# Reshaping a nanobody against the helices of TraR

A lone phenylalanine projects from a helix of the conjugal transfer protein TraR from Micromonosporaceae, on a surface rich in threonine and leucine. This is the site our nanobody covers.

Target sequence: MLSRQDQLDALRAVLEEQFQRQTEELTELTVYSGDPERNGYDPHEIATRIATTRQTLAETTQALQRMAEGTYGRCEECQADIPVERLEIRPQARYCVACQRVRSA

Starting nanobody: QVQLQESGGGLVQAGGSLRLSCAASGSFSRLLQTGWYRQAPGKLRELVAAITMYGSIRYADSVKGRFTISRDNAKNTVYLQMNSLKAEDTAVYYCNAIEFRGGEVYFYWGQGTQVTVSS

This is the structural model for those sequences.
């Protein structure tokens, strides 16, 4: 059985892979936005995807920064450990389930 | 704010080698990723190589085994060693950096340096 720290360390590789995909997507979108009509893309669709990808990349970056600082996997509201099962589904999570529900309400 | 300055481009014979350098100004430690893209006439800009602040490295398939990216954090410089050059490598090579600052992601590009591989 992996320890909690071993499970969190494994999530670094997942986050780094997501970072790579998100940077590639954002770069491609921003290159194409200079002339989206030549590439057949709807300018409104491209702008929306750029905004979404920037937000997702920021979340991935913040998670990697928390790993570097030693605070990854702790709820930023109540300081409890975030369940590994939640982090396996959403490695960018900052809050435990209970605190996330309060913030989303 | 980050400013990028490429150097090392030029004319080289097929099979030869060339080393590109990109000096970054400002807060190099805040750069999540630095790397190289290239663009040939009439083509889209494409990734060549990238290195993250955590040391993870990515290469385009077309350059694997021939190109090596490295970073010198003390000099705020990223390098691209290009070996076994082919005519297909002819392009303008751009340095790129990604910075995370104030909750936002920023992209920076250099002005580009021409690499021409002759047969």
């Amino acid at each position: 059985m992996l320890s909690r720290q071993d499970q969190l360390d494994a999530l670094r590789a997942v986050l780094e892979e997501q970072f790579q995909r998100q940077t590639e997507e954002l770069t491609e979108l921003t290159v194409y936005s200079g002339d989206p009509e030549r590439n057949g893309y709807d300018p409104h669709e491209i702008a929306t995807r750029i905004a979404t990808t920037r937000q997702t990349l920021a979340e991935t970056t913040q998670a990697l920064q928390r790993m570097a600082e030693g605070t990854y996997g702790r709820c930023e509201e109540c300081q409890a450990d975030i369940p590994v099962e939640r982090l396996e589904i959403r490695p960018q999570a900052r809050y435990c389930v209970a605190c996330q529900r309060v913030r989303s309400a | 704010q980050v400013q990028l300055q490429e150097s090392g481009g030029g004319l080289v014979q097929a099979g030869g080698s060339l080393r590109l350098s990109c000096a970054a100004s400002g807060s190099f430690s805040r750069l999540l990723q630095t790397g190289w893209y290239r663009q040939a006439p009439g083509k889209l800009r494409e990734l060549v190589a990238a290195i993250t602040m955590y040391g993870s490295i990515r290469y385009a398939d077309s350059v694997k085994g021939r190109f090596t990216i490295s970073r010198d954090n003390a000099k705020n410089t990223v390098y691209l060693q290009m070996n076994s050059l082919k005519a297909e490598d002819t392009a303008v090579y751009y340095c790129n950096a990604i910075e995370f600052r104030g909750g936002e992601v920023y992209f920076y590009w250099g002005q580009g340096t021409q690499v021409t591989v002759s047969s």

All structures and binding changes here are computed by a model, not measured. Each mutant is built on, and compared with, the current lead, the best design so far. Numbering is sequential along each chain, not an antibody scheme.

## CDR3 and CDR2 across the helices

The first mutant combines Q33E, F100L and F107Q. The binder's Gln33 grazes target Phe19 and Thr23, Phe100 covers Ala58, Thr61, Gln62 and Gln65, and Phe107 rests on Leu26 and Thr27. With these substitutions, binding is predicted to weaken. Glu33 meets Phe19, but Leu100 keeps only Thr61, and Gln107 trades its packing for a hydrogen bond to Thr27. Lost nonpolar contact is a plausible cause.

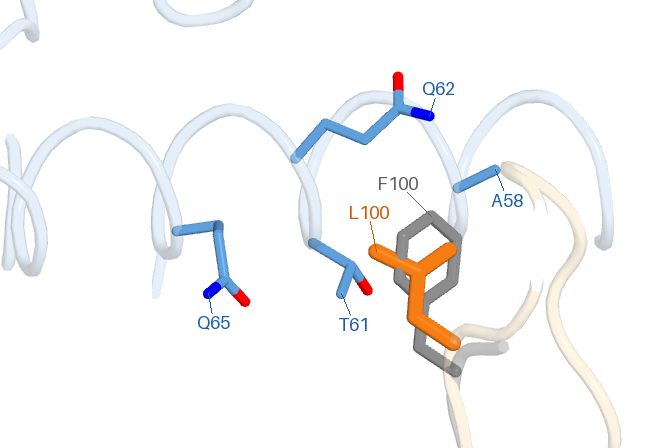
F100L is shown beside target Ala58, Thr61, Gln62 and Gln65, with the old side chain gray, the new one orange and target residues blue. Each close-up shows one of several predicted models, with close polar atoms joined by dashes; the text follows the consensus of the predictions, so the two can differ.

Next come Y54P and V105A. Tyr54 leans on target Leu64, while Val105 touches Leu57 and Ala58 and hydrogen-bonds through its backbone to Arg54. The modelled hold loosens. Pro54 only brushes target Arg12 and Ala105 keeps just Leu57, losses that a new salt bridge from binder Glu104 to Arg54 apparently cannot repay.

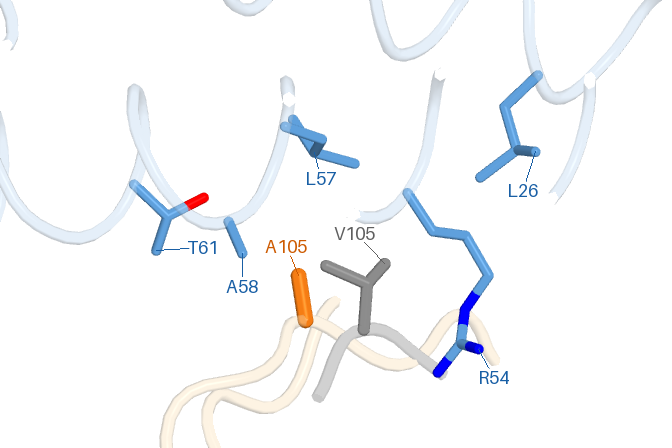
V105A is shown with target Arg54, Leu57 and Ala58.

Y54F and R58M alter the same tyrosine and an arginine that touches target Gln20 and pairs with Glu24. Predicted affinity is about the same, so the starting design remains the current lead. Phe54 reaches target Leu64 and Ala68, while Met58 keeps only Gln20. The Glu104 salt bridge appears again, perhaps offsetting the lost one.

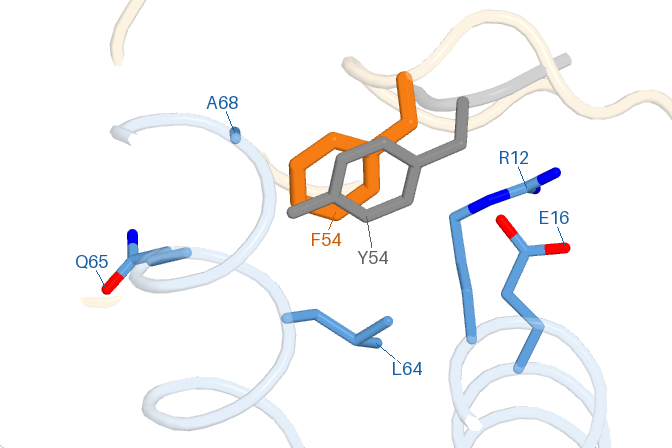
Y54F is shown near target Glu16, Leu64 and Ala68.

Y54F returns with F107L, which replaces the ring lying on target Leu26 and Thr27. Computed engagement improves, and this mutant becomes the current lead. Phe54 contacts target Phe19 as well as Leu64, and Leu107 adds Thr30. Both nonpolar side chains seem to fit better, though neither can take sole credit.

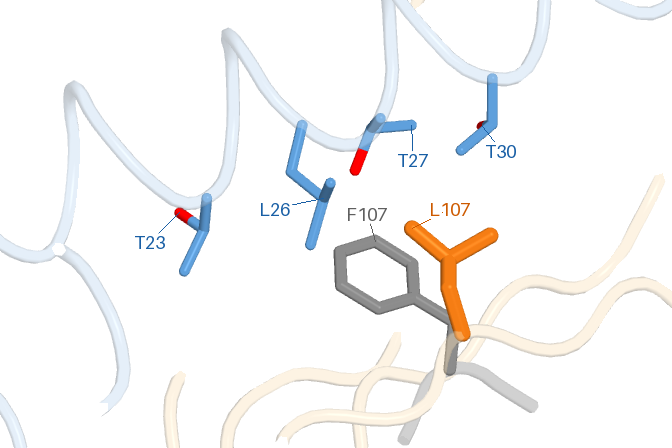
F107L is shown against target Leu26, Thr27 and Thr30.

## The tip of CDR3

G103N adds a side chain to a glycine that skims target Ala58 and Gln62. The mutant is expected only to match the current lead and is set aside. Asn103 hydrogen-bonds to Gln62, probably gaining little over the bonds both would make with water.

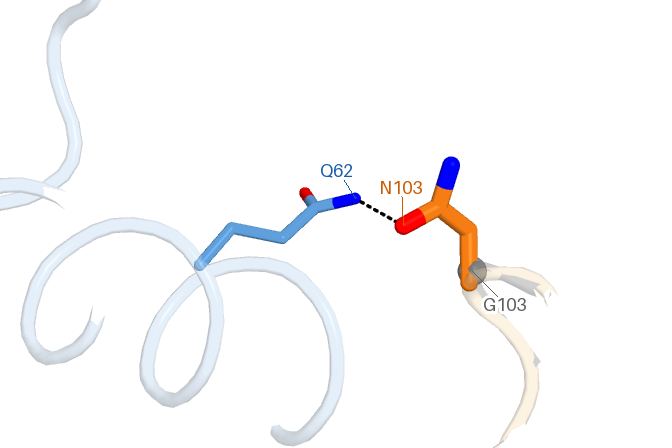
G103N is shown beside target Gln62.

V105Q replaces the valine next to target Arg54, Leu57 and Ala58. Binding is predicted to stay about the same, so valine remains. Gln105 lies against target Leu26, Arg54 and Leu57 and adds hydrogen bonds to Arg54. The cost of stripping water from its amide may cancel the benefit.

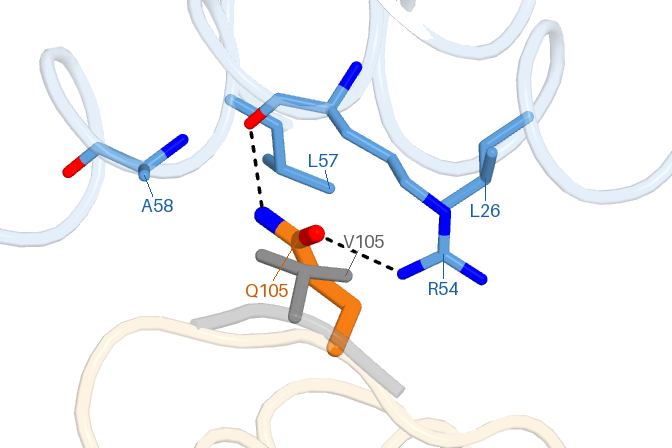
V105Q is shown among target Leu26, Arg54, Leu57 and Ala58.

## Along the helix bearing Phe19

T52W and N96S change a threonine resting on target Phe19 and an asparagine that barely reaches Thr27. The modelled hold is essentially unchanged, and neither is kept. Trp52 spreads over target Phe19, Gln20, Thr23 and Glu24 and hydrogen-bonds to Thr23. Losses may balance this: Ser96 has no steady contact, binder Gln33 loses its bond to Thr23, and Leu107 leaves Leu26.

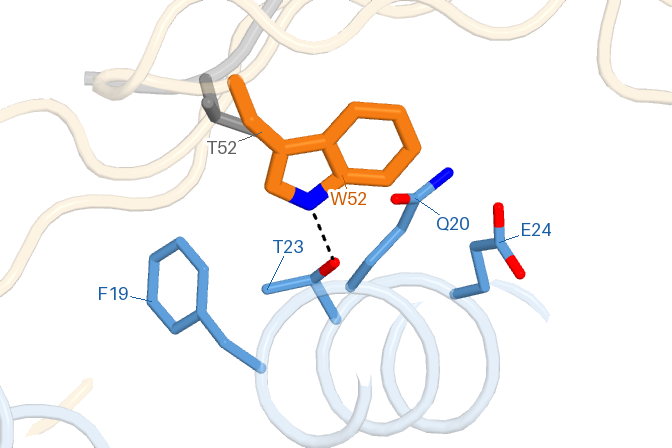
T52W is shown over target Phe19, Gln20, Thr23 and Glu24.

L107K puts a lysine where leucine covers target Leu26, Thr27 and Thr30. Predicted affinity falls sharply. Lys107 hydrogen-bonds to Thr27, but the nanobody shifts, and its framework residues Tyr37 and Arg45 lose target Thr27 and Val31. This uncharged patch probably accommodates a charge poorly.

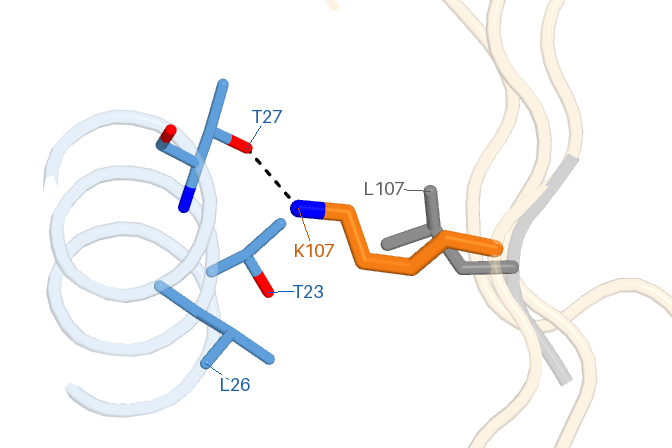
L107K is shown near target Thr23, Leu26 and Thr27, with the old binder laid onto the new pose.

T52N exchanges the threonine on target Phe19 for a small amide. Computed engagement improves, and Asn52 joins the current lead. It still touches Phe19, while binder Phe54 gains target Glu16. The loop may settle more favorably, but the contacts at position 52 do not explain the gain.

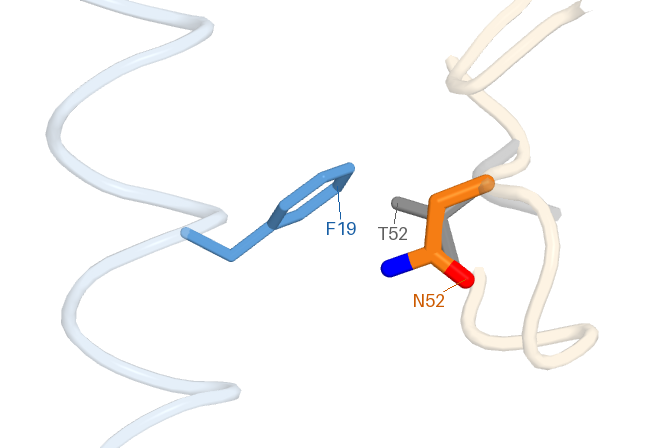
T52N is shown beside target Phe19.

N52R and Y106F replace that asparagine on Phe19 and a tyrosine grazing target Arg54. The current lead is expected to remain the better binder. Phe106 still only grazes, while Arg52 leaves Phe19 for target Gln20 and a salt bridge with Glu24, and Phe54 loses Glu16. The new ion pair seems worth less than the contacts surrendered.

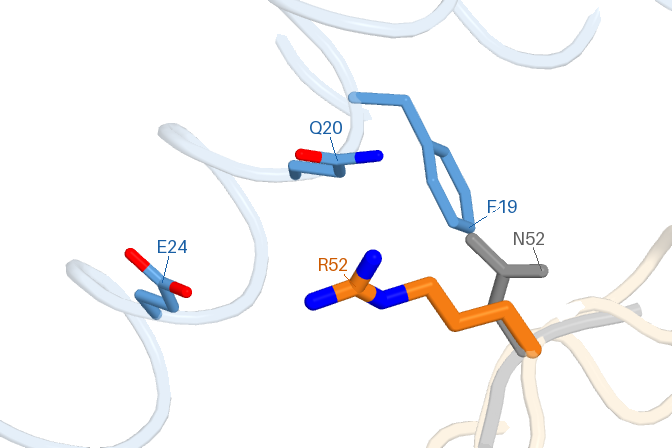
N52R is shown with target Phe19, Gln20 and Glu24.

N52I offers target Phe19 a branched hydrocarbon in place of the amide. Binding is predicted to weaken. Ile52 touches Phe19 and Gln20, and binder Met53 gains contacts, but Phe54, Leu107 and Trp109 lose target Glu16, Thr27 and Val31, respectively. Extra local packing may come at the expense of the wider fit.

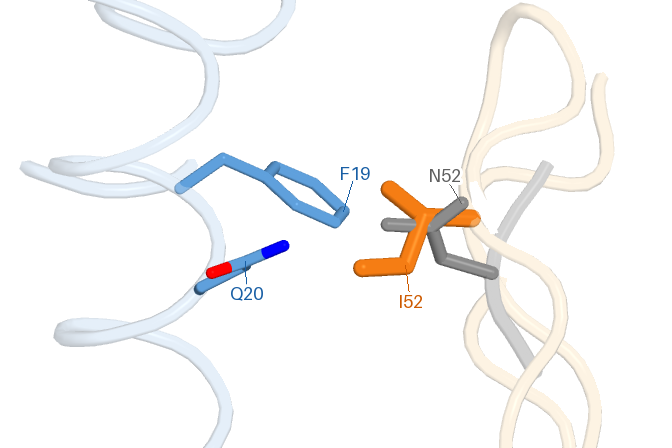
N52I is shown beside target Phe19 and Gln20.

## CDR3 and CDR1 near target Leu57 and Thr61

V105A, now alone, trims the valine on target Leu57 and Ala58. The modelled hold is about the same, and the current lead stands. Ala105 retains Leu57 and the backbone bond to Arg54, suggesting that side-chain size matters little here. This points toward proline as the earlier pair's problem, although the background differs.

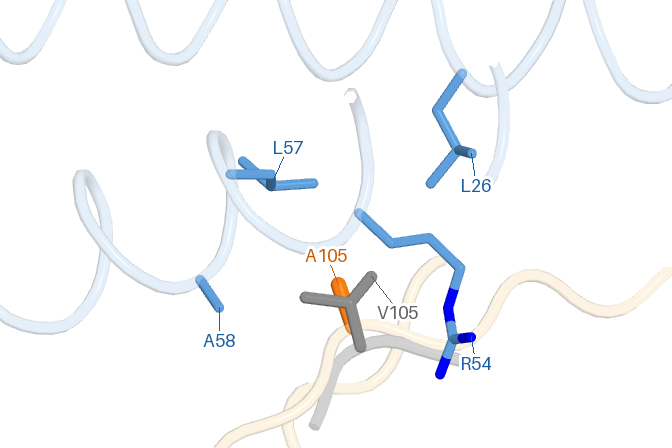
V105A is shown among target Leu26, Arg54, Leu57 and Ala58.

L32T and V105L change the leucine spanning target Phe19 and Thr61, along with the same valine. Predicted affinity drops steeply. Leu105 preserves valine's contacts, whereas Thr32 loses Thr61 and binder Gln33 loses its bond to Thr23. Given the tolerance at position 105, L32T is the likelier cause, though it is not tested alone.

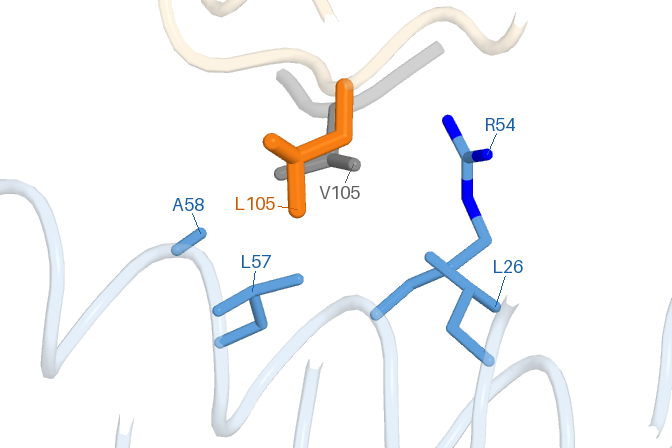
V105L is shown with target Leu26, Arg54, Leu57 and Ala58.

R30L replaces a CDR1 arginine that makes no lasting target contact. Computed engagement improves, and Leu30 enters the current lead. It only brushes target Thr61 and Gln65, so direct contacts hardly explain the result.

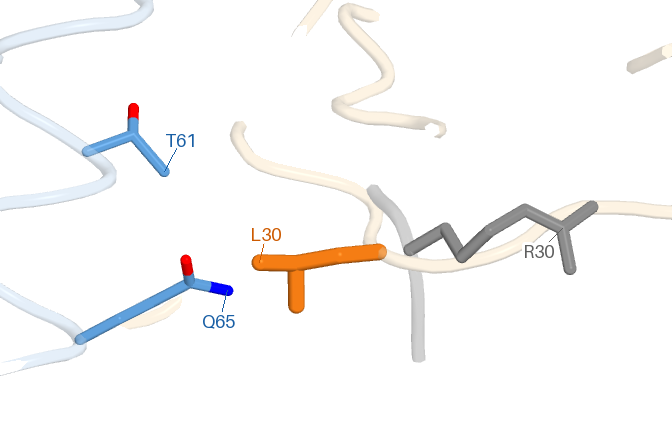
R30L is shown near target Thr61 and Gln65.

## Around target Thr23 and Thr27

F28V, Q33A and S56V arrive together. Of the old residues, only Gln33 has a steady contact, a hydrogen bond to target Thr23. The mutant is expected to outperform the current lead, and all three are carried forward. Ala33 nestles against Thr23, Val56 skims Gln20, and Val28 makes no steady contact. Binder Asn52 and Asn96 gain hydrogen bonds to target Gln20 and Thr27. The smaller residue at 33 may let its neighbors approach, but the credit belongs to the set.

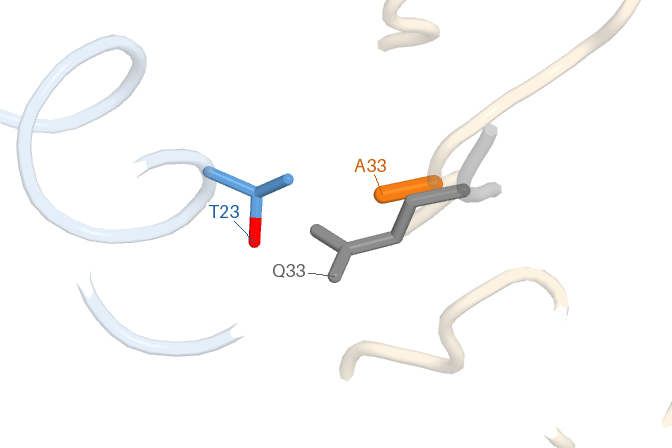
Q33A is shown against target Thr23.

L107N puts a similarly sized amide where leucine meets target Leu26, Thr27 and Thr30. Binding is predicted to stay about level, and leucine is retained. Asn107 keeps only Thr30, while binder Asn96 and Leu44 gain packing against target Thr27 and Asn39, which may compensate.

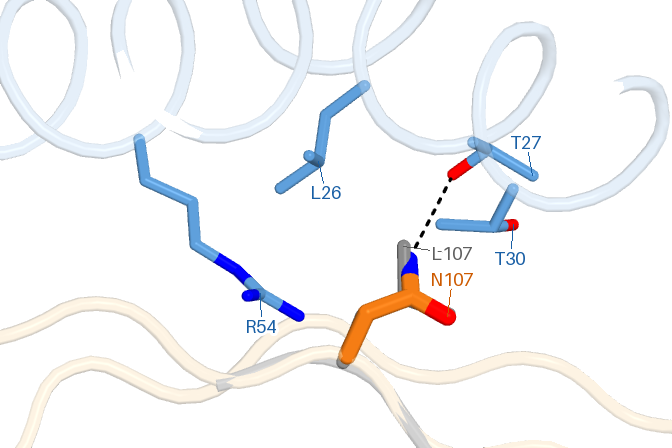
L107N is shown near target Leu26, Thr27 and Thr30.

L32Y, N96S and L107Y come next. Leu32 now touches target Phe19 and Leu57, Asn96 bonds to Thr27, and Leu107 covers Leu26, Thr27 and Thr30. The modelled hold loosens greatly. Tyr32 adds a hydrogen bond to target Thr61, but binder Phe100 loses Thr61 and Gln62, Ser96 barely reaches Thr27, and Tyr107 keeps only Thr30. Tyr32 may crowd Phe100, though any of the three could contribute.

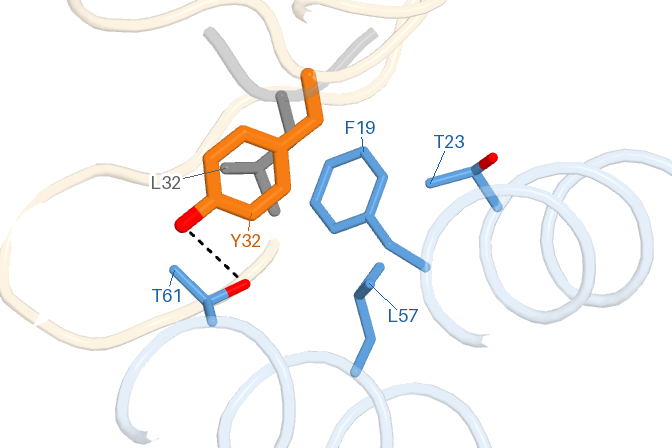
L32Y is shown among target Phe19, Thr23, Leu57 and Thr61.

N52Y replaces the asparagine that touches target Phe19 and now bonds to Gln20. Predicted affinity declines. Tyr52 lies along Gln20, Thr23 and Glu24 but leaves Phe19, while binder Ala33 loses Thr23 and Asn96 its bond to Thr27. The ring probably disturbs the close fit along this helix.

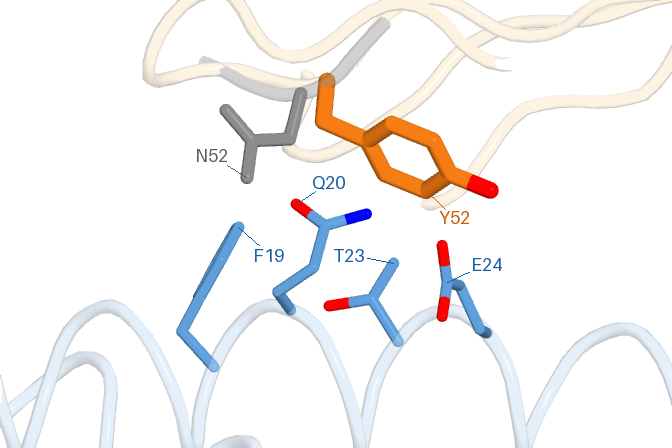
N52Y is shown over target Phe19, Gln20, Thr23 and Glu24.

## The whole interface

The best design carries F28V, R30L, Q33A, T52N, Y54F, S56V and F107L. It is predicted to bind far better than the starting nanobody, with a confidently modelled interface.

Final sequence: QVQLQESGGGLVQAGGSLRLSCAASGSVSLLLATGWYRQAPGKLRELVAAINMFGVIRYADSVKGRFTISRDNAKNTVYLQMNSLKAEDTAVYYCNAIEFRGGEVYLYWGQGTQVTVSS

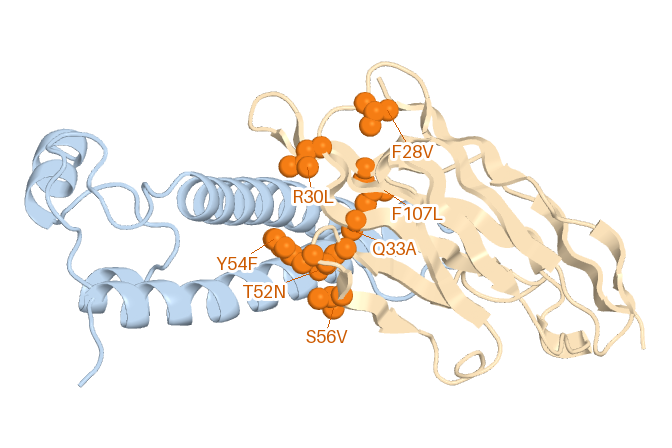
The final complex is shown with the target pale blue, the binder pale orange and the substituted side chains as orange spheres.

The predictions favor nonpolar cover around target Phe19, supplied by binder Leu32, Met53 and Phe54, with Phe100 over target Ala58, Thr61 and Gln62. Along target Gln20, Thr23 and Thr27, they favor compact binder residues: Asn52, Ala33 and Asn96. Binder position 107 suits a medium-sized, uncharged side chain, leucine or asparagine. Position 105 tolerates valine, alanine or glutamine with its backbone bond to target Arg54 intact, and peripheral position 30 prefers leucine to arginine.

The predictions argue against lysine at 107, against isoleucine, tyrosine and probably arginine at 52 and, less certainly, against proline at 54 or replacing Leu32 or Phe100. An added hydrogen bond or salt bridge is not enough in itself, so judge each substitution also by what its neighbors lose.